Editing a nanobody against TnpV

The target was the TnpV protein of Agathobacter rectalis, possibly just one domain of it: MRELMDKGQVMTTEELKVIKMPKEEAMAYLEVEEPIKSMTRETIIEKTGLYGRRMMDYLEENQRDKMVFRMSRGLLLPEVEKRVKEAKDLMISLEKKYLKEHLNSQMDYLTTVKIRNQARMTAEEIAMNQIIYQPL

The starting binder was a 118-residue nanobody (VHH): QVQLVESGGGLVRPGGSLRLSCAASGSDFDFYAMGWYRQAPGKQRELVARISSAGYTNYADSVKGRFTISRDNAKNAVYLQMNSLKPEDTAVYYCNAELYAGGYRSYWGQGTQVTVSS

Predicted structure:
Amino acid sequence: MRELMDKGQVMTTEELKVIKMPKEEAMAYLEVEEPIKSMTRETIIEKTGLYGRRMMDYLEENQRDKMVFRMSRGLLLPEVEKRVKEAKDLMISLEKKYLKEHLNSQMDYLTTVKIRNQARMTAEEIAMNQIIYQPL
Amino acid sequence: QVQLVESGGGLVRPGGSLRLSCAASGSDFDFYAMGWYRQAPGKQRELVARISSAGYTNYADSVKGRFTISRDNAKNAVYLQMNSLKPEDTAVYYCNAELYAGGYRSYWGQGTQVTVSS
Repeated sequence: MRELMDKGQVMTTEELKVIKMPKEEAMAYLEVEEPIKSMTRETIIEKTGLYGRRMMDYLEENQRDKMVFRMSRGLLLPEVEKRVKEAKDLMISLEKKYLKEHLNSQMDYLTTVKIRNQARMTAEEIAMNQIIYQPL
Repeated sequence: QVQLVESGGGLVRPGGSLRLSCAASGSDFDFYAMGWYRQAPGKQRELVARISSAGYTNYADSVKGRFTISRDNAKNAVYLQMNSLKPEDTAVYYCNAELYAGGYRSYWGQGTQVTVSS
């Protein structure tokens, strides 16, 4: 049974064998199923940066089992890469729109700096919540 | 404040198609993520489709390949094209607008009934 579901109990027979093995046998058994490097948390964060880390943290808190399953199958990295790209593109678009709506040529320099900072912060907050902090 | 009004629901046979529309009023529509949710009797409301302010989409697994969400920011409108409809798609469909900027804001329409039956 693939789902850690009990047939009246909590674990499959194969899972019980792994738990009860001597350490040396368990290590050999586990080594047969080595994870692909591109599927580790470290590799995903290395390739996708801060927003990938934020997405991974969100998924671990809210969908740990689904995240782990997809990561072990090599399916998670492409999804994280896609969302990080989409978030960055959205941030660029929203920042430009915010500036178009809030800047004018009669503002002094310090006011302009404040508006640019607010545009970046607002765009990031929107993109994180619209794209990164979302279930799989 | 955003007000949302859904339309386009109705009765359709299995395999048929329906197009839902959501008209939004209020400012800053361009910054909102928009979505369609559905609720069948006795069940929890579930996400069907979402579309970011820039047009990036996300779908529930049960509707991928059959439903398409789109938005027209010039008209302040969101659409859900529903093809290959099944009896299990029967539900009240709700339009949602969501923004997280200096706080969370979420607005819902009144819903439109979709019934898929022989």

Numbering is sequential along each chain, with no antibody scheme applied. The site was mostly helical, taking in the target's Glu86, Leu94 and Lys97, the stretch from Glu125 to Ile131, and Gln134 in a loop. All three of the binder's CDRs reached it. Every structure and binding change here came from a computer model's assessment of predicted interfaces, and none was measured. Each variant was compared with the template, meaning the best design up to that point.

1. S106D, in CDR3, was predicted to bind more weakly. The binder's Ser106 had no consistent contact with the target, and the aspartate variant could not be placed with confidence. The contacts did not explain the loss, though the added charge may have disturbed the loop.

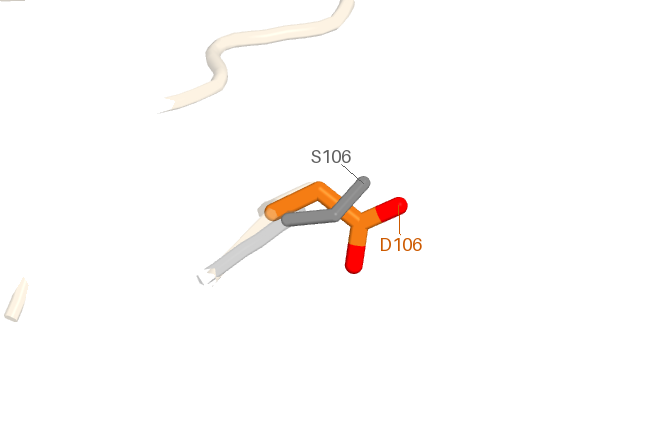
S106D in close-up, with the old side chain gray and the new one orange; target residues, blue in these views, are too distant to appear. Each close-up shows one of several predicted models, with close polar atoms joined by dashes; the description keeps to bonds found in a majority of the models.

2. Y56F, in CDR2, left the modelled interaction about the same. Tyr56 had rested against the target's Glu86 and hydrogen-bonded to Asp89. Phenylalanine, lacking the hydroxyl, gave up that bond but kept Glu86 and also touched Ile131. The hydroxyl seemed dispensable here, perhaps offset by the new nonpolar contact. The template kept tyrosine.

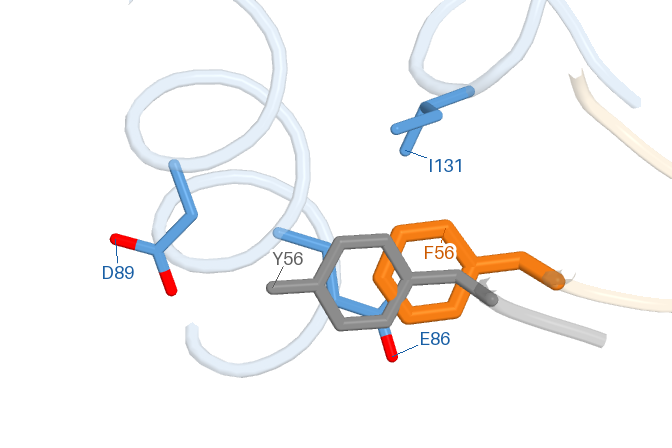
Y56F with the target's Glu86, Asp89 and Ile131.

3. With F31Y, in CDR1, the modelled interaction got stronger. Phe31 had lain against the target's Leu94, Lys97, Glu101 and Ile126, with its backbone hydrogen-bonded to Gln130. Tyrosine kept that arrangement, except that it now met Glu101 through a hydrogen bond. A ring with a polar tip plausibly suited a greasy patch edged by a carboxylate. This variant became the template.

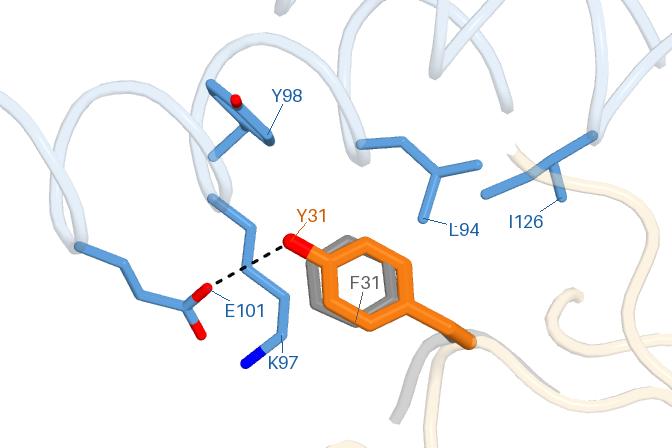
F31Y among the target's Leu94, Lys97, Tyr98, Glu101 and Ile126.

4. A33T, also in CDR1, underperformed badly in silico. Ala33 had sat against the target's Gln130, and with threonine no reliable complex emerged. The larger, branched side chain may not have fitted the way this template met Gln130. Alanine stayed.

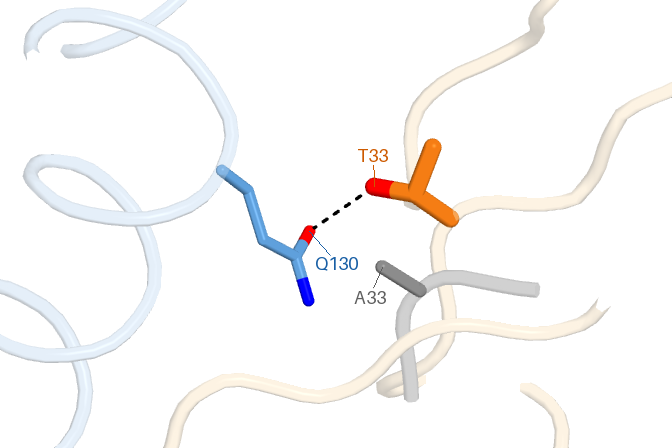
A33T beside the target's Gln130.

5. A101G, in CDR3, made the modelled interaction much weaker. The methyl group of the binder's Ala101 had touched the target's Ile126, and the glycine variant had no dependable binding position. Glycine removes that methyl and loosens the backbone, and either effect could have mattered.

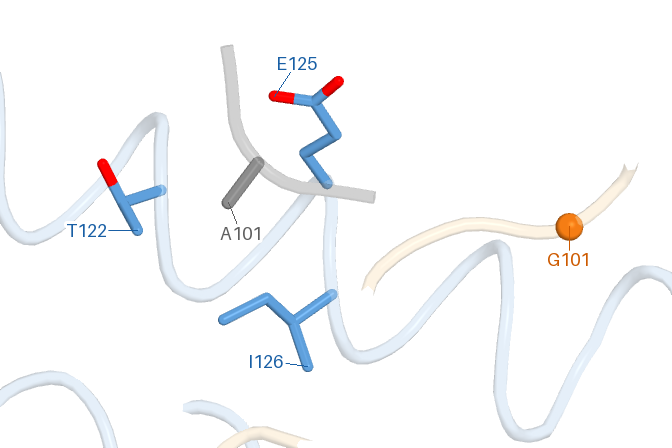
A101G laid onto the earlier design's pose, with the target's Thr122, Glu125 and Ile126.

6. L99W, in CDR3, performed about level with the template in silico. Leu99 had leaned on the target's Ile126, whereas tryptophan made no lasting target contact. Meanwhile the binder's Tyr100 picked up a contact with Gln130. Either the leucine contact was worth little or the new one made up for it. The edit was not kept.

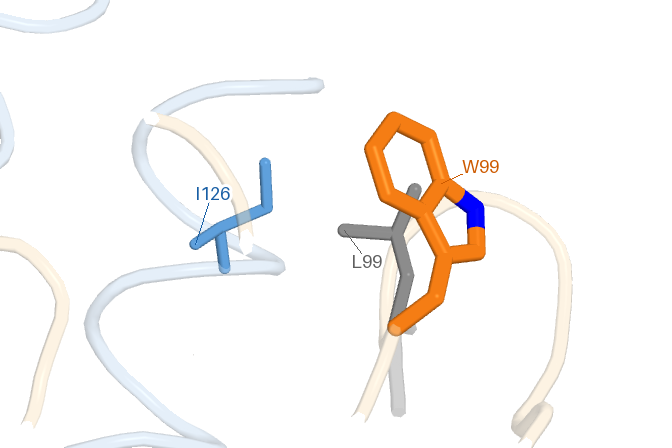
L99W near the target's Ile126.

7. For Y32G, in CDR1, the prediction was weaker binding. Tyr32 had only grazed the target's Gln130, yet without its side chain the binder could not be placed reliably. So slight a contact hardly explained the result. The ring may instead have supported the loop between the binder's Tyr31 and Ala33.

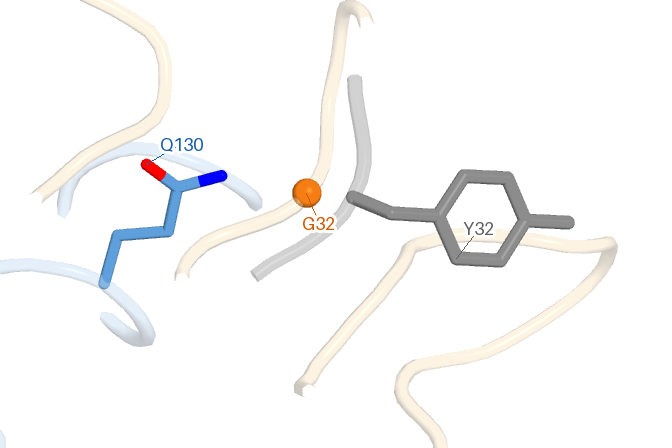
Y32G with the target's Gln130.

8. S53G, in CDR2, made no appreciable difference to predicted binding. Ser53 had hydrogen-bonded to the target's Gln130 through both backbone and side chain, and glycine kept only the backbone bond. The bond from the binder's Tyr31 to the target's Glu101 also disappeared. Neither lost bond appeared essential in this setting, and the template retained serine.

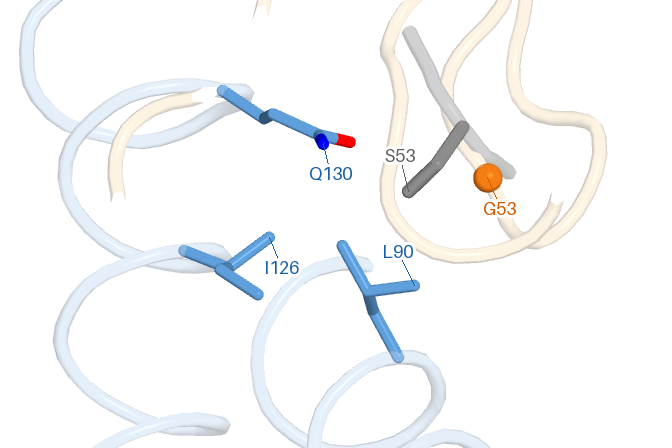
S53G with the target's Leu90, Ile126 and Gln130.

9. Y31K was predicted to bind far more weakly. Tyr31 had covered the target's Leu94, Lys97 and Ile126 and bonded to Glu101 and Gln130, while the lysine variant gave no trustworthy complex. Lysine might in principle pair with Glu101, but it lacks a broad nonpolar face and would bring positive charge near Lys97.

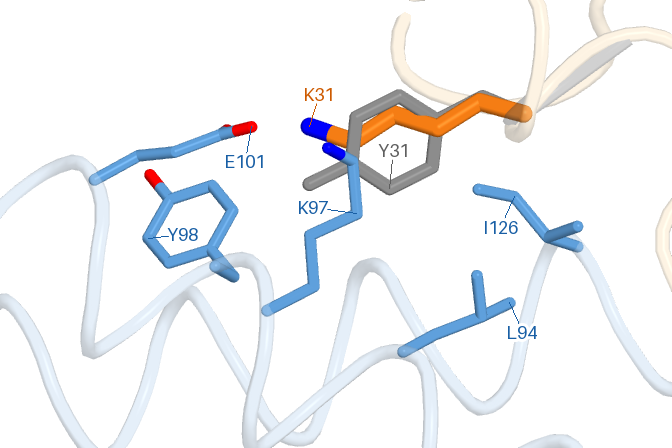
Y31K laid onto the earlier design's pose, with the target's Leu94, Lys97, Tyr98, Glu101 and Ile126.

10. Y31G also fell far below the template in silico. It removed the ring that had spanned the target's Leu94, Lys97 and Ile126, and the binding position again became uncertain. Glycine adds no charge, so the missing aromatic surface was the simplest explanation covering both this result and the lysine one. Tyr31 remained.

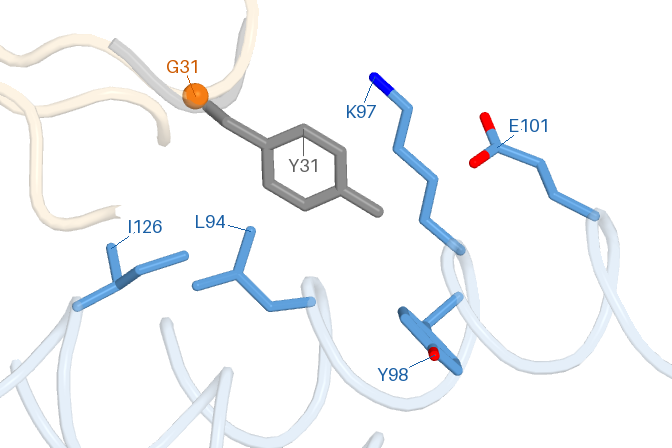
Y31G with the target's Leu94, Lys97, Tyr98, Glu101 and Ile126.

11. After Y100F, in CDR3, the modelled interaction was essentially unchanged. Tyr100 had rested on the target's Asn129, and phenylalanine did the same while also touching Glu125. The hydroxyl had formed no hydrogen bond with the target, which probably made it cheap to lose. The edit was not carried forward.

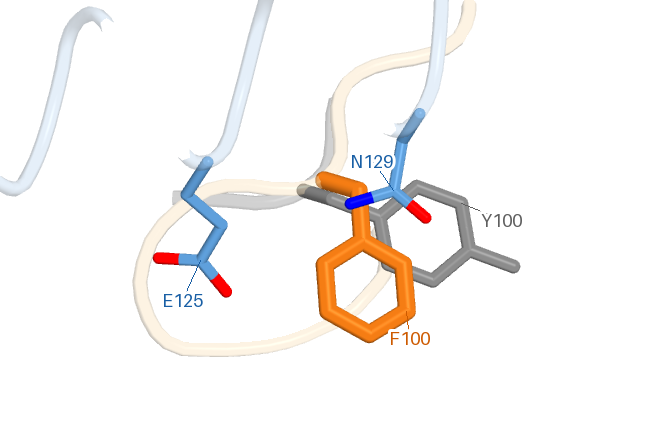
Y100F beside the target's Glu125 and Asn129.

12. Y100G weakened the modelled interaction. The side chain that had lain on the target's Asn129 was gone, and no convincing complex was found. Taken with the phenylalanine result, this suggested that the position needed some bulk, either to cover Asn129 or to steady CDR3.

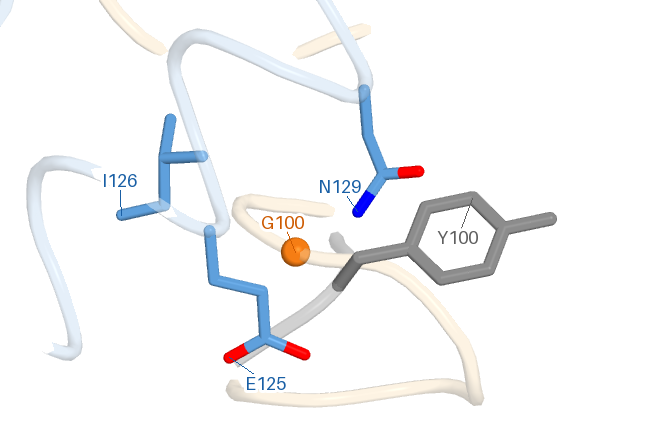
Y100G with the target's Glu125, Ile126 and Asn129.

13. Y100R was predicted to bind more tightly. Arginine lay against the target's Asn129 as tyrosine had, and the contact changes came elsewhere. In CDR2, Ser52 gained a hydrogen bond to the backbone of the target's Gln130, Ser53 settled against that residue, and Ala54 met Ile131. In CDR1, Asp30 lost its contact and salt bridge with the target's Lys97, and Tyr31 lost its bond to Glu101. The gain may have come from the binder reseating toward CDR2. Arginine's charge could also suit the nearby Glu125 of the target, although no salt bridge appeared. This became the new template.

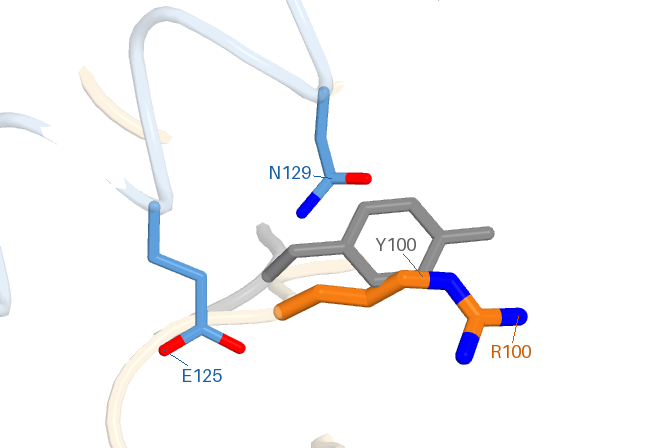
Y100R beside the target's Glu125 and Asn129.

14. With G102K, in CDR3, the modelled interaction got much weaker. Lysine preserved the backbone hydrogen bond from Gly102 to the target's Glu125 but added no contact of its own. The three CDR2 contacts just gained all vanished. The binder's Asp30 again paired with the target's Lys97, Tyr31 with Glu101, and Ala33 with Gln130. A side chain here apparently pushed the binder back toward its earlier seating, and the restored contacts did not compensate. Glycine stayed.

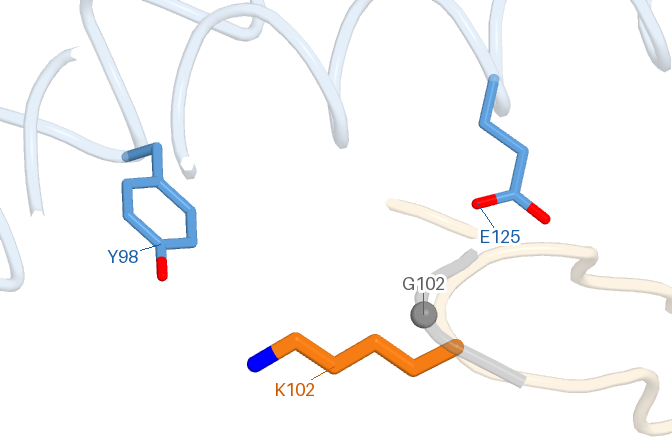
G102K with the target's Tyr98 and Glu125.

15. A33T, now made on the Arg100 template, outperformed that template in silico. Ala33 had by then only brushed the target's Gln130, and threonine reached it with a hydrogen bond. The same edit had been strongly disfavored in variant 4, and the two templates differed only at binder position 100. The reseating that came with arginine probably left room for threonine to address the glutamine's amide. The edit joined the template.

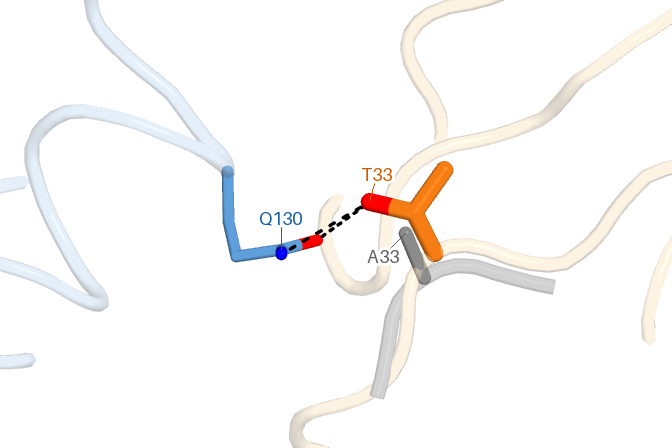
A33T on the Arg100 template, beside the target's Gln130.

16. Y56L, in CDR2, was predicted to bind much more weakly. In this template Tyr56 lay against the target's Arg83, Ile131 and Gln134 and hydrogen-bonded to Glu86. The leucine variant could not be positioned with confidence. Since phenylalanine had been tolerated, the flat ring likely mattered more than the hydroxyl, though that comparison involved an earlier template with different contacts.

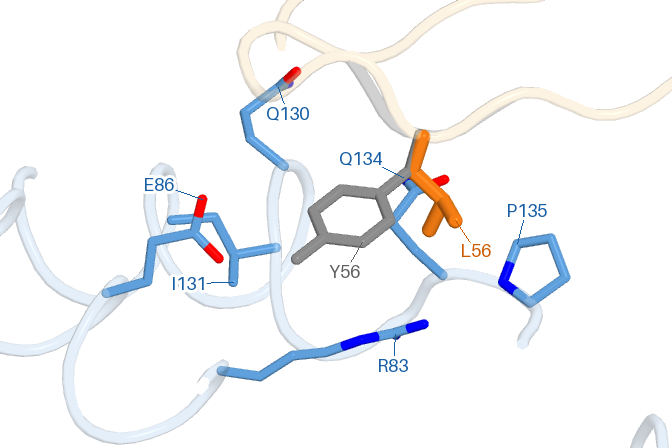
Y56L laid onto the earlier design's pose, with the target's Arg83, Glu86, Gln130, Ile131, Gln134 and Pro135.

17. A101L, in CDR3, underperformed by a wide margin in silico. The binder's Ala101 had touched only the target's Ile126, while leucine reached Thr122 and Glu125 as well. Touching more residues evidently did not mean fitting better, and the larger group may have crowded the helix. With glycine also strongly disfavored, the spot seemed sized for a methyl group.

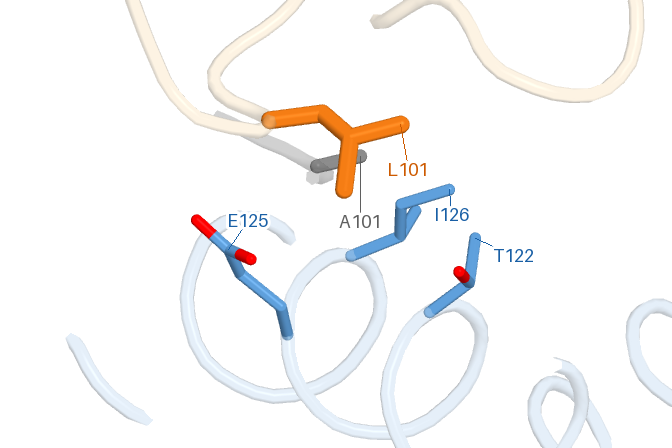
A101L against the target's Thr122, Glu125 and Ile126.

The best design overall was variant 15, carrying F31Y, A33T and Y100R: QVQLVESGGGLVRPGGSLRLSCAASGSDFDYYTMGWYRQAPGKQRELVARISSAGYTNYADSVKGRFTISRDNAKNAVYLQMNSLKPEDTAVYYCNAELRAGGYRSYWGQGTQVTVSS

It was predicted to bind far more tightly than the starting nanobody, although its modelled interface was only moderately confident.

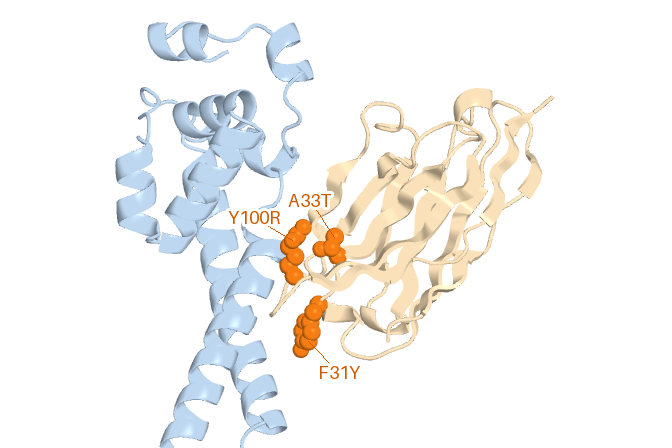
The whole final complex, with the target pale blue, the binder pale orange and the side chains that differ from the start as orange spheres.

The predictions favored a binder built around the target's Gln130, which made hydrogen bonds with the backbone of Tyr31 and with Thr33, Ser52 and Ser53. Small polar residues suited that spot, though Ser53's hydroxyl was expendable when tested and threonine at 33 helped only alongside Arg100. Two aromatic rings flanked it. Tyrosine did best at binder position 31, over the target's Leu94, Lys97 and Ile126, even though its bond to Glu101 did not persist. Position 56 favored a ring, which ended up against the target's Arg83, Glu86, Ile131 and Gln134. The binder's Ala54 on Ile131 and an Asp28 salt bridge to Lys97 completed the interface outside CDR3, but neither position was edited.

In CDR3, the predictions favored a large side chain at 100 over the target's Asn129, with arginine the best of those tried, then alanine at 101 against Ile126 and glycine at 102 beside Glu125. They argued against replacing the rings at 31 and 56 with nonaromatic residues, cutting 32, 100 or 101 back to glycine, adding bulk at 101 or 102, and putting aspartate at 106.